Researcher: The target is a transposase from Mycobacteriaceae, possibly a single domain of it: MTTTDERHEISQLAESGGWLHRDVDRVDVYQRGANRIRVVWQGADTISGATLYQDDIMTTYTRELATLNGWLKR

The starting design is a 79-residue minibinder: SLEVLKIEEGLYLFVYETEKGGYGILAALREKGDTYILVAAPKPSFKKRFKTLEDALAEVEKNKAELEAEKKRLEAAAQ

In silico complex, binder last:
């Protein structure tokens, strides 16, 4: 493994969990049922932050990639 | 224990820290022109405009118990 592409890895994790995916520039939006996750990337390997929405209401925010992984695996 | 995080230009979250790097969102405030609009409120009745961030913080603090209760309901419903 010569490079890391966390943005791609997150998108594959999301696909395996049944999340619908949209993207614009450095922003990914994942939707599954009542849950929506908006991820802002800084490059391909780190996030500026991620916001979890439940029924269109912001409920949780993180700056940790590990936490974002946990949301997608729920 | 309520924190204010500016997560992007004109967007402020009123949060409490749950674990390292994790934040529960009690309310969000979007800056529009020279006013602030309370968004991400759990009920439509909380959508309010404020002239200053300090005034918005006071309103959130005033309604903290109801906002916390609604967040718990949302978390329970979302599993």
């Amino acid at each position: 493994m010569t490079t890391t592409d966390e943005r791609h890895e997150i998108s594959q994790l999301a696909e395996s969990g049944g999340w619908l995916h949209r993207d614009v520039d450095r922003v990914d939006v994942y939707q599954r049922g009542a849950n929506r996750i908006r991820v802002v990337w800084q490059g391909a390997d780190t996030i500026s932050g991620a916001t979890l929405y439940q029924d269109d209401i912001m409920t949780t925010y993180t700056r940790e990639l590990a936490t974002l992984n946990g949301w997608l695996k729920r | 224990s309520l924190e204010v995080l500016k997560i992007e230009e004109g967007l402020y979250l009123f949060v409490y820290e749950t674990e390292k790097g994790g934040y529960g969102i009690l309310a969000a405030l979007r800056e529009k022109g020279d006013t602030y609009i309370l968004v991400a409120a759990p009920k439509p009745s909380f959508k309010k405009r404020f002239k200053t961030l300090e005034d918005a913080l006071a309103e959130v603090e005033k309604n903290k118990a109801e906002l916390e209760a609604e967040k718990k309901r949302l978390e329970a419903a979302a599993q």

Where do they meet?

Modeller: The structures and binding outcomes here are all computed, not measured. The binder's third strand pairs with a target strand, with backbone hydrogen bonds from binder Tyr23 to target Tyr61 and from binder Ile25 to target Thr59. Binder Leu5, Ile7, Leu13, Tyr23 and Ile25 gather around target Tyr61, while the binder's helix reaches target Gln54, Ile57 and Thr59. Each trial makes replacements in the reference, the best binder so far, and is compared with it.

Researcher: What do I7F and G22K do together?

Modeller: Predicted affinity decreases sharply. Binder Ile7, on the first strand, rests against target Tyr61, and Gly22, on the third, grazes target Tyr61 and Thr62. The variant has no reliable placement, so the effects of the two larger side chains cannot be separated.

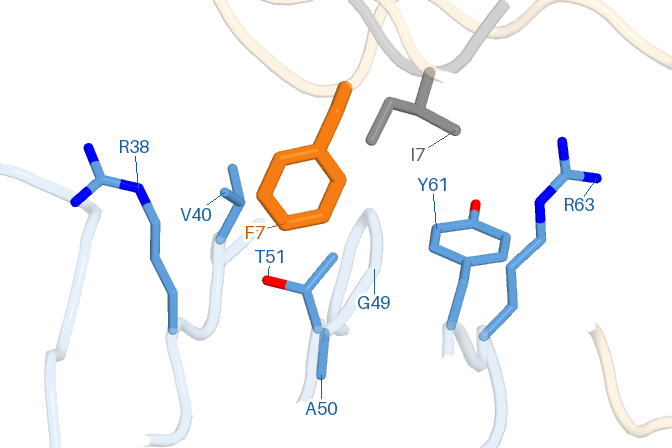
I7F near target Thr51, Tyr61 and Arg63, with the old side chain gray, the new one orange and target residues blue. Each close-up shows one of several predicted models, with close polar atoms joined by dashes; the description keeps to bonds found in a majority of the models.

Researcher: And G22D alone?

Modeller: Predicted binding is essentially unchanged. The aspartate adds packing against target Thr60, but neighbouring binder Gly21 loses its backbone hydrogen bond to target Thr62. Gain and loss may cancel, and the starting design remains the reference.

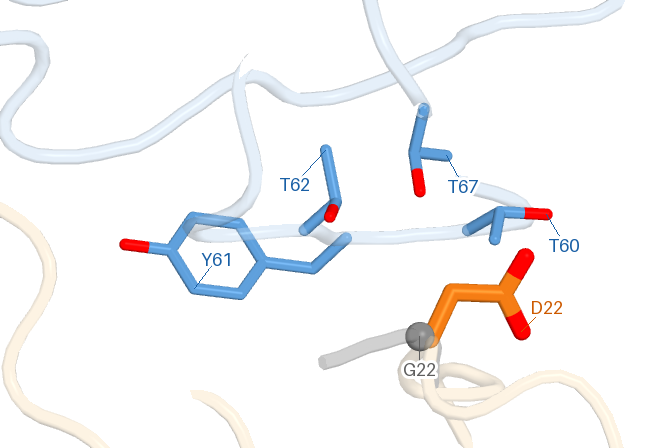
G22D with target Thr60, Tyr61, Thr62 and Thr67.

Researcher: What about I7W with A28M?

Modeller: The calculation strongly disfavors the pair. In the reference, binder Ile7 meets target Tyr61, and Ala28, on the third strand, only brushes target Met58. No dependable complex emerges. Both aromatic replacements at position 7 may crowd the cluster around Tyr61, though neither is tested alone.

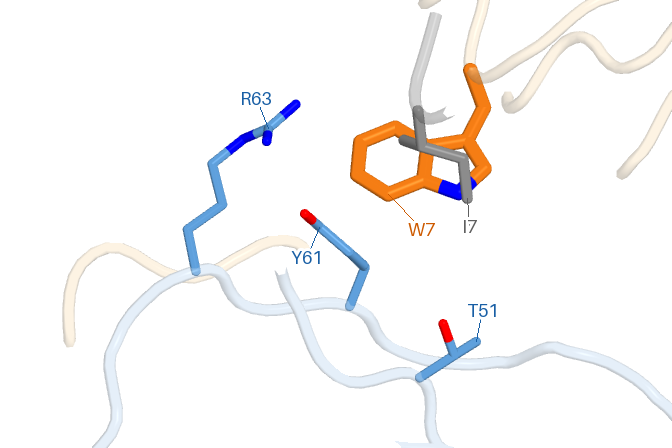
I7W with target Thr51, Tyr61 and Arg63.

Researcher: How do A41P, in a loop, and K71R, in the helix, fare?

Modeller: They come out ahead in the prediction, and both enter the reference. Proline, like alanine, hardly reaches target Ile57. Binder Lys71 donates a hydrogen bond to the backbone of target Thr59, whereas arginine only skims that residue here. These contacts don't explain the gain, although proline might stiffen the loop.

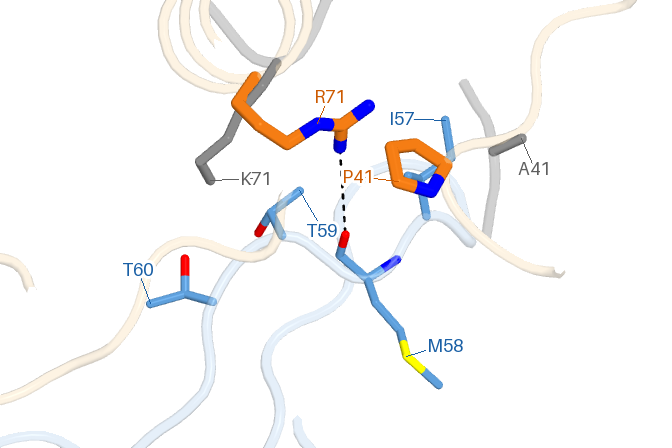
K71R and A41P with target Ile57, Met58, Thr59 and Thr60.

Researcher: What follows from R71L?

Modeller: The modelled interaction gets much weaker. The binder sits differently, with leucine against target Tyr61 instead of arginine near target Thr59. A long side chain able to donate hydrogen bonds may suit the target's backbone there better than a hydrophobic one.

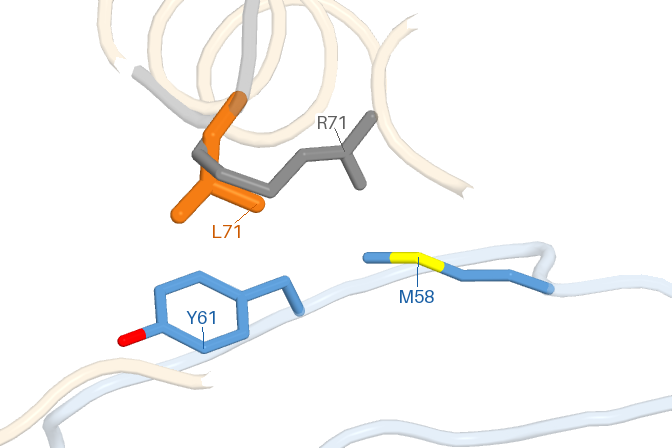
R71L with target Met58 and Tyr61, the old binder overlaid on the new pose.

Researcher: And R71Y?

Modeller: Predicted binding is far weaker. The arginine's light contact with target Thr59 gives way to an uncertain arrangement. Together with the leucine result, this suggests that binder position 71 prefers a flexible, positively charged residue, and arginine stays.

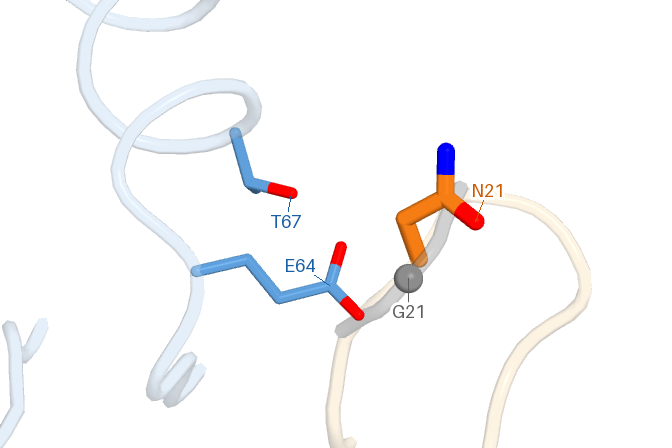
R71Y in an overlay of the binders, with target Tyr61 and Arg63.

Researcher: What happens with K6R and G21N?

Modeller: Predicted affinity decreases. On the binder's first strand, either residue at position 6 makes only marginal contact with target Arg63. On the third, Asn21 keeps the backbone hydrogen bond to target Thr62 and adds one to Thr67, so the contacts leave the decline unexplained.

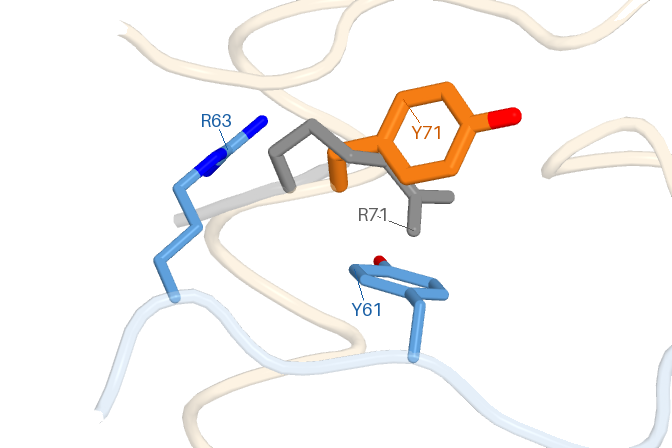
G21N with target Glu64 and Thr67.

Researcher: How does E8D, on the first strand, compare?

Modeller: It comes out far behind in the prediction. Binder Glu8 forms a salt bridge with target Arg38, which aspartate scarcely reaches. The charge is the same, but a side chain shorter by one methylene probably cannot span the gap.

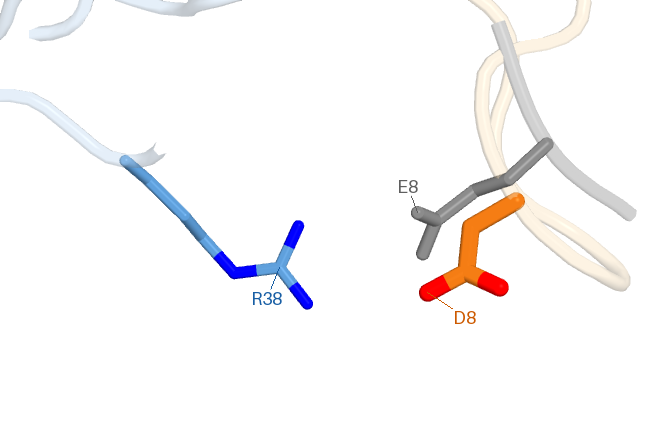
E8D with target Arg38.

Researcher: What does G22D do now that the reference carries Pro41 and Arg71?

Modeller: Predicted affinity increases, and Asp22 is carried forward. Where glycine only grazes target Tyr61, aspartate lies against target Thr60, this time with no contact lost elsewhere. That may be why a replacement that is neutral in the starting design helps in this one.

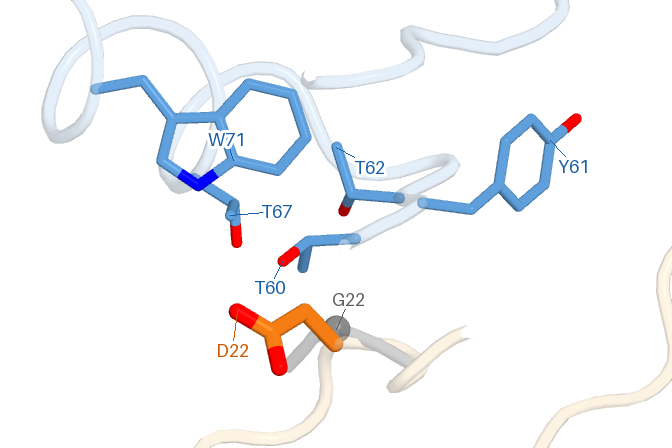
G22D with target Thr60, Tyr61, Thr62, Thr67 and Trp71.

Researcher: What about Y23I with A28F, both on the third strand?

Modeller: They are heavily disfavored by the calculation. Binder Ile23 retains the backbone pairing and packing with target Tyr61, and Phe28 meets target Met58 more fully than alanine does. Elsewhere, however, target Thr60 loses its packing with binder Asp22 and a hydrogen bond from Arg71, while binder Leu74 leaves target Thr59. The changed shapes may shift the surrounding interface.

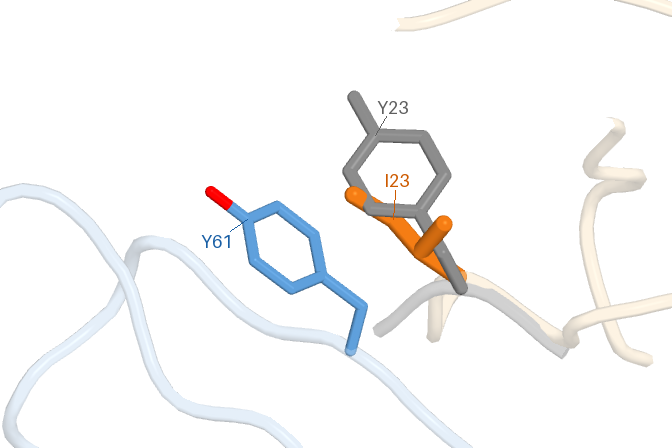
Y23I with target Tyr61.

Researcher: And D22P?

Modeller: Predicted binding becomes much weaker. Binder Asp22 sits against target Thr60, but the proline variant cannot be placed with confidence. Proline restricts the backbone and lacks an amide hydrogen, so it plausibly distorts the pairing strand.

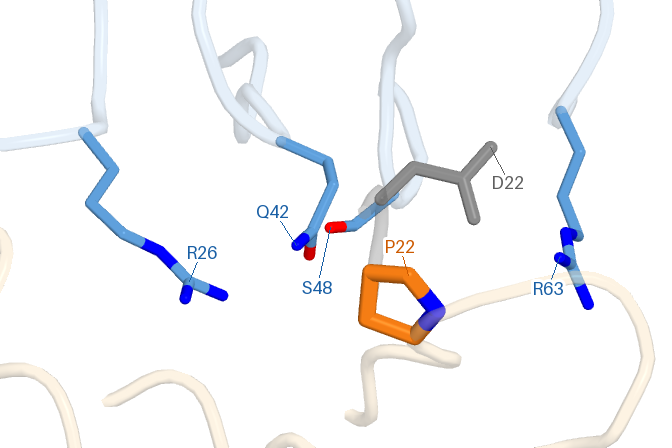
D22P in an overlay of the binders, with target Arg26, Gln42, Ser48 and Arg63.

Researcher: How do D22L and I25Y fare?

Modeller: Predicted affinity decreases steeply. The pair replaces both the aspartate beside target Thr60 and binder Ile25, which lies across target Met58 through Tyr61. Tyrosine may be too bulky for that central spot, but no trustworthy structure results, and leucine could also contribute.

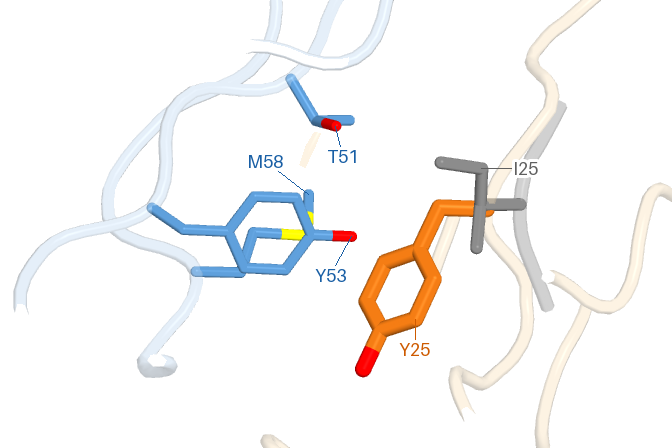
I25Y in an overlay of the binders, with target Thr51, Tyr53 and Met58.

Researcher: What comes of L11F, on the second strand, with A78L, near the helix end?

Modeller: The modelled interaction gets stronger, and both join the reference. Binder position 11 still only brushes target Met58, while Leu78 extends alanine's contact with target Gln54 to Asp55. Binder Lys6 gains a backbone hydrogen bond to target Arg63, and binder Pro41 settles against Met58. The added contacts may outweigh the loss of the binder's Glu8 salt bridge and of its Leu74 packing on target Thr59, though neither replacement can take sole credit.

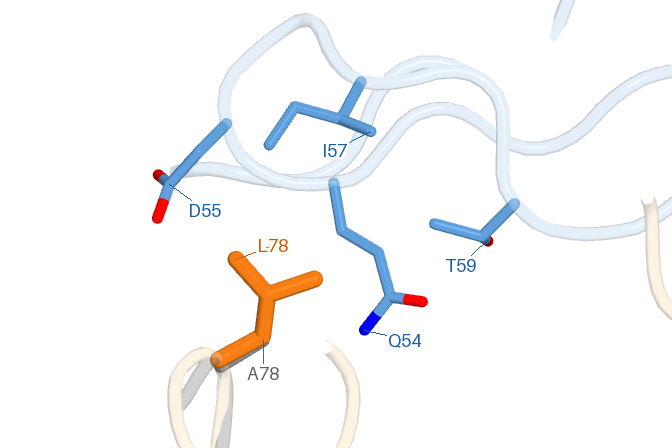
A78L in an overlay of the binders, with target Gln54, Asp55, Ile57 and Thr59.

Researcher: What if P41A and L78A restore those two alanines?

Modeller: That variant comes out behind in the prediction. Binder Ala41 only skims target Ile57 and Met58, giving up proline's closer fit against Met58, and Ala78 keeps target Gln54 but loses Asp55. Reduced packing at either position could be responsible.

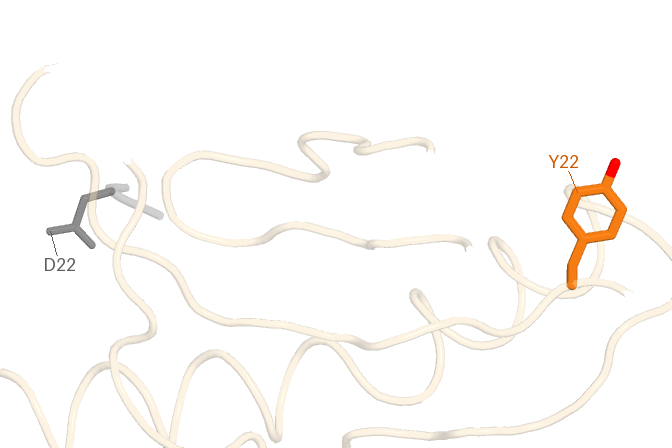
L78A in an overlay of the binders, with target Asn35 and Gln54.

Researcher: And L5W with D22Y?

Modeller: The calculation disfavors them by a wide margin. Binder Leu5, on the first strand, contacts target Tyr61, and Asp22 contacts target Thr60. Large rings may overfill these sites, but the new geometry is too uncertain to tell.

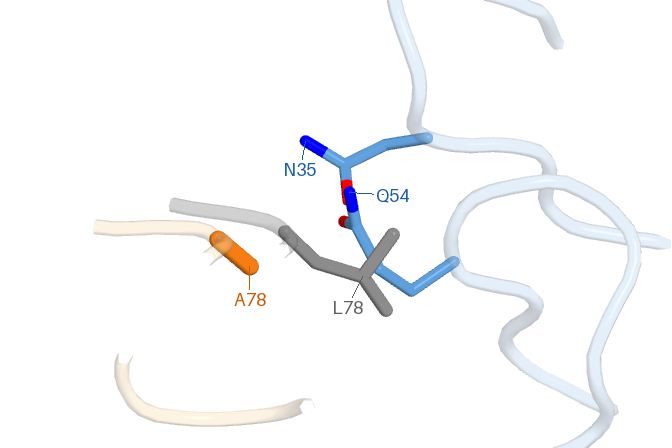
Close-up of the binder replacement D22Y.

Researcher: What do K6Q and Y23E do?

Modeller: Predicted binding is much weaker. In the reference, binder Lys6 hydrogen bonds to target Arg63, and Tyr23 pairs with and leans on target Tyr61. The variant finds no convincing placement. A carboxylate in that hydrophobic cluster is a plausible cause, although the trial doesn't isolate it.

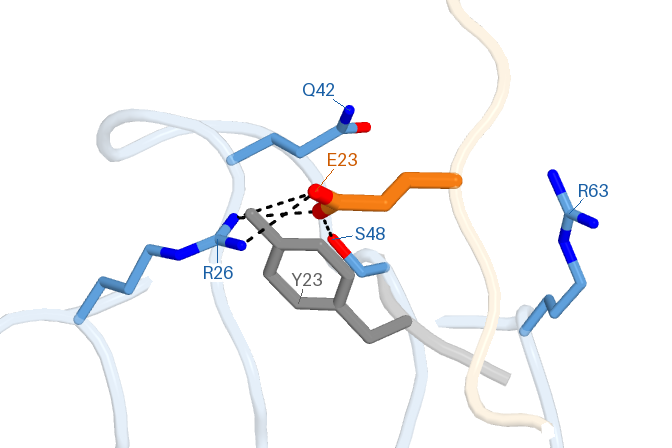
Y23E in an overlay of the binders, with target Arg26, Gln42, Ser48 and Arg63.

Researcher: How about I25L with L78Q?

Modeller: The pair falls far behind in the prediction. Binder Ile25 covers target Met58 through Tyr61, and Leu78 covers target Gln54 and Asp55, while the new contacts are unreliable. Leucine lacks isoleucine's strand-favoring beta branch, and glutamine makes the helix end more polar. Either could matter.

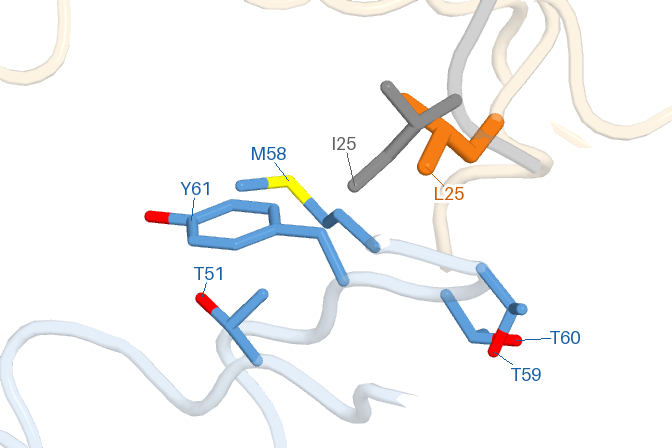
I25L with target Thr51 and Met58 through Tyr61.

Researcher: And K6L with I25W?

Modeller: The modelled interaction gets far weaker. No credible complex shows what replaces binder Lys6's bond to target Arg63 or Ile25's packing along the target strand. All the variants at position 25 fit a preference for isoleucine's shape, but each includes a second replacement.

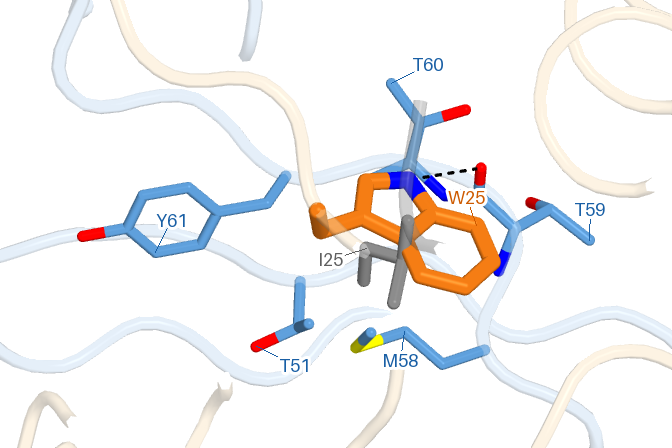
I25W with target Thr51 and Met58 through Tyr61.

Researcher: Which design is best overall?

Modeller: The one carrying L11F, G22D, A41P, K71R and A78L, with a confidently modelled interface and much stronger predicted binding than the start: SLEVLKIEEGFYLFVYETEKGDYGILAALREKGDTYILVAPPKPSFKKRFKTLEDALAEVEKNKAELEAERKRLEAALQ

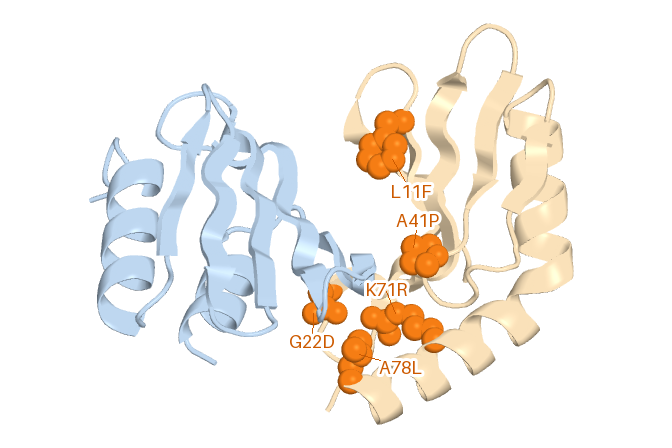
The final complex, with the target pale blue, the binder pale orange and side chains that differ from the start as orange spheres.

Researcher: What does this target want from a binder?

Modeller: The predictions favor a strand paired with target Thr59 and Tyr61 through binder Ile25 and Tyr23, with aliphatic Leu5, Ile7 and Leu13 completing the cluster around Tyr61. They also favor binder Asp22 beside target Thr60 and a long, positive residue at binder position 71, where the final arginine hydrogen bonds to the backbone of target Thr59. Binder Pro41 against target Met58, and Leu78 against target Gln54 and Asp55, are supported only in combinations. At binder position 8, glutamate is preferred to aspartate, although the final design lacks its salt bridge.

The predictions argue against proline at binder position 22 and leucine or tyrosine at 71. Less certainly, because the evidence comes from paired replacements, they argue against large rings at 5, 7 or 22, added bulk at 28, and replacing Tyr23 or Ile25.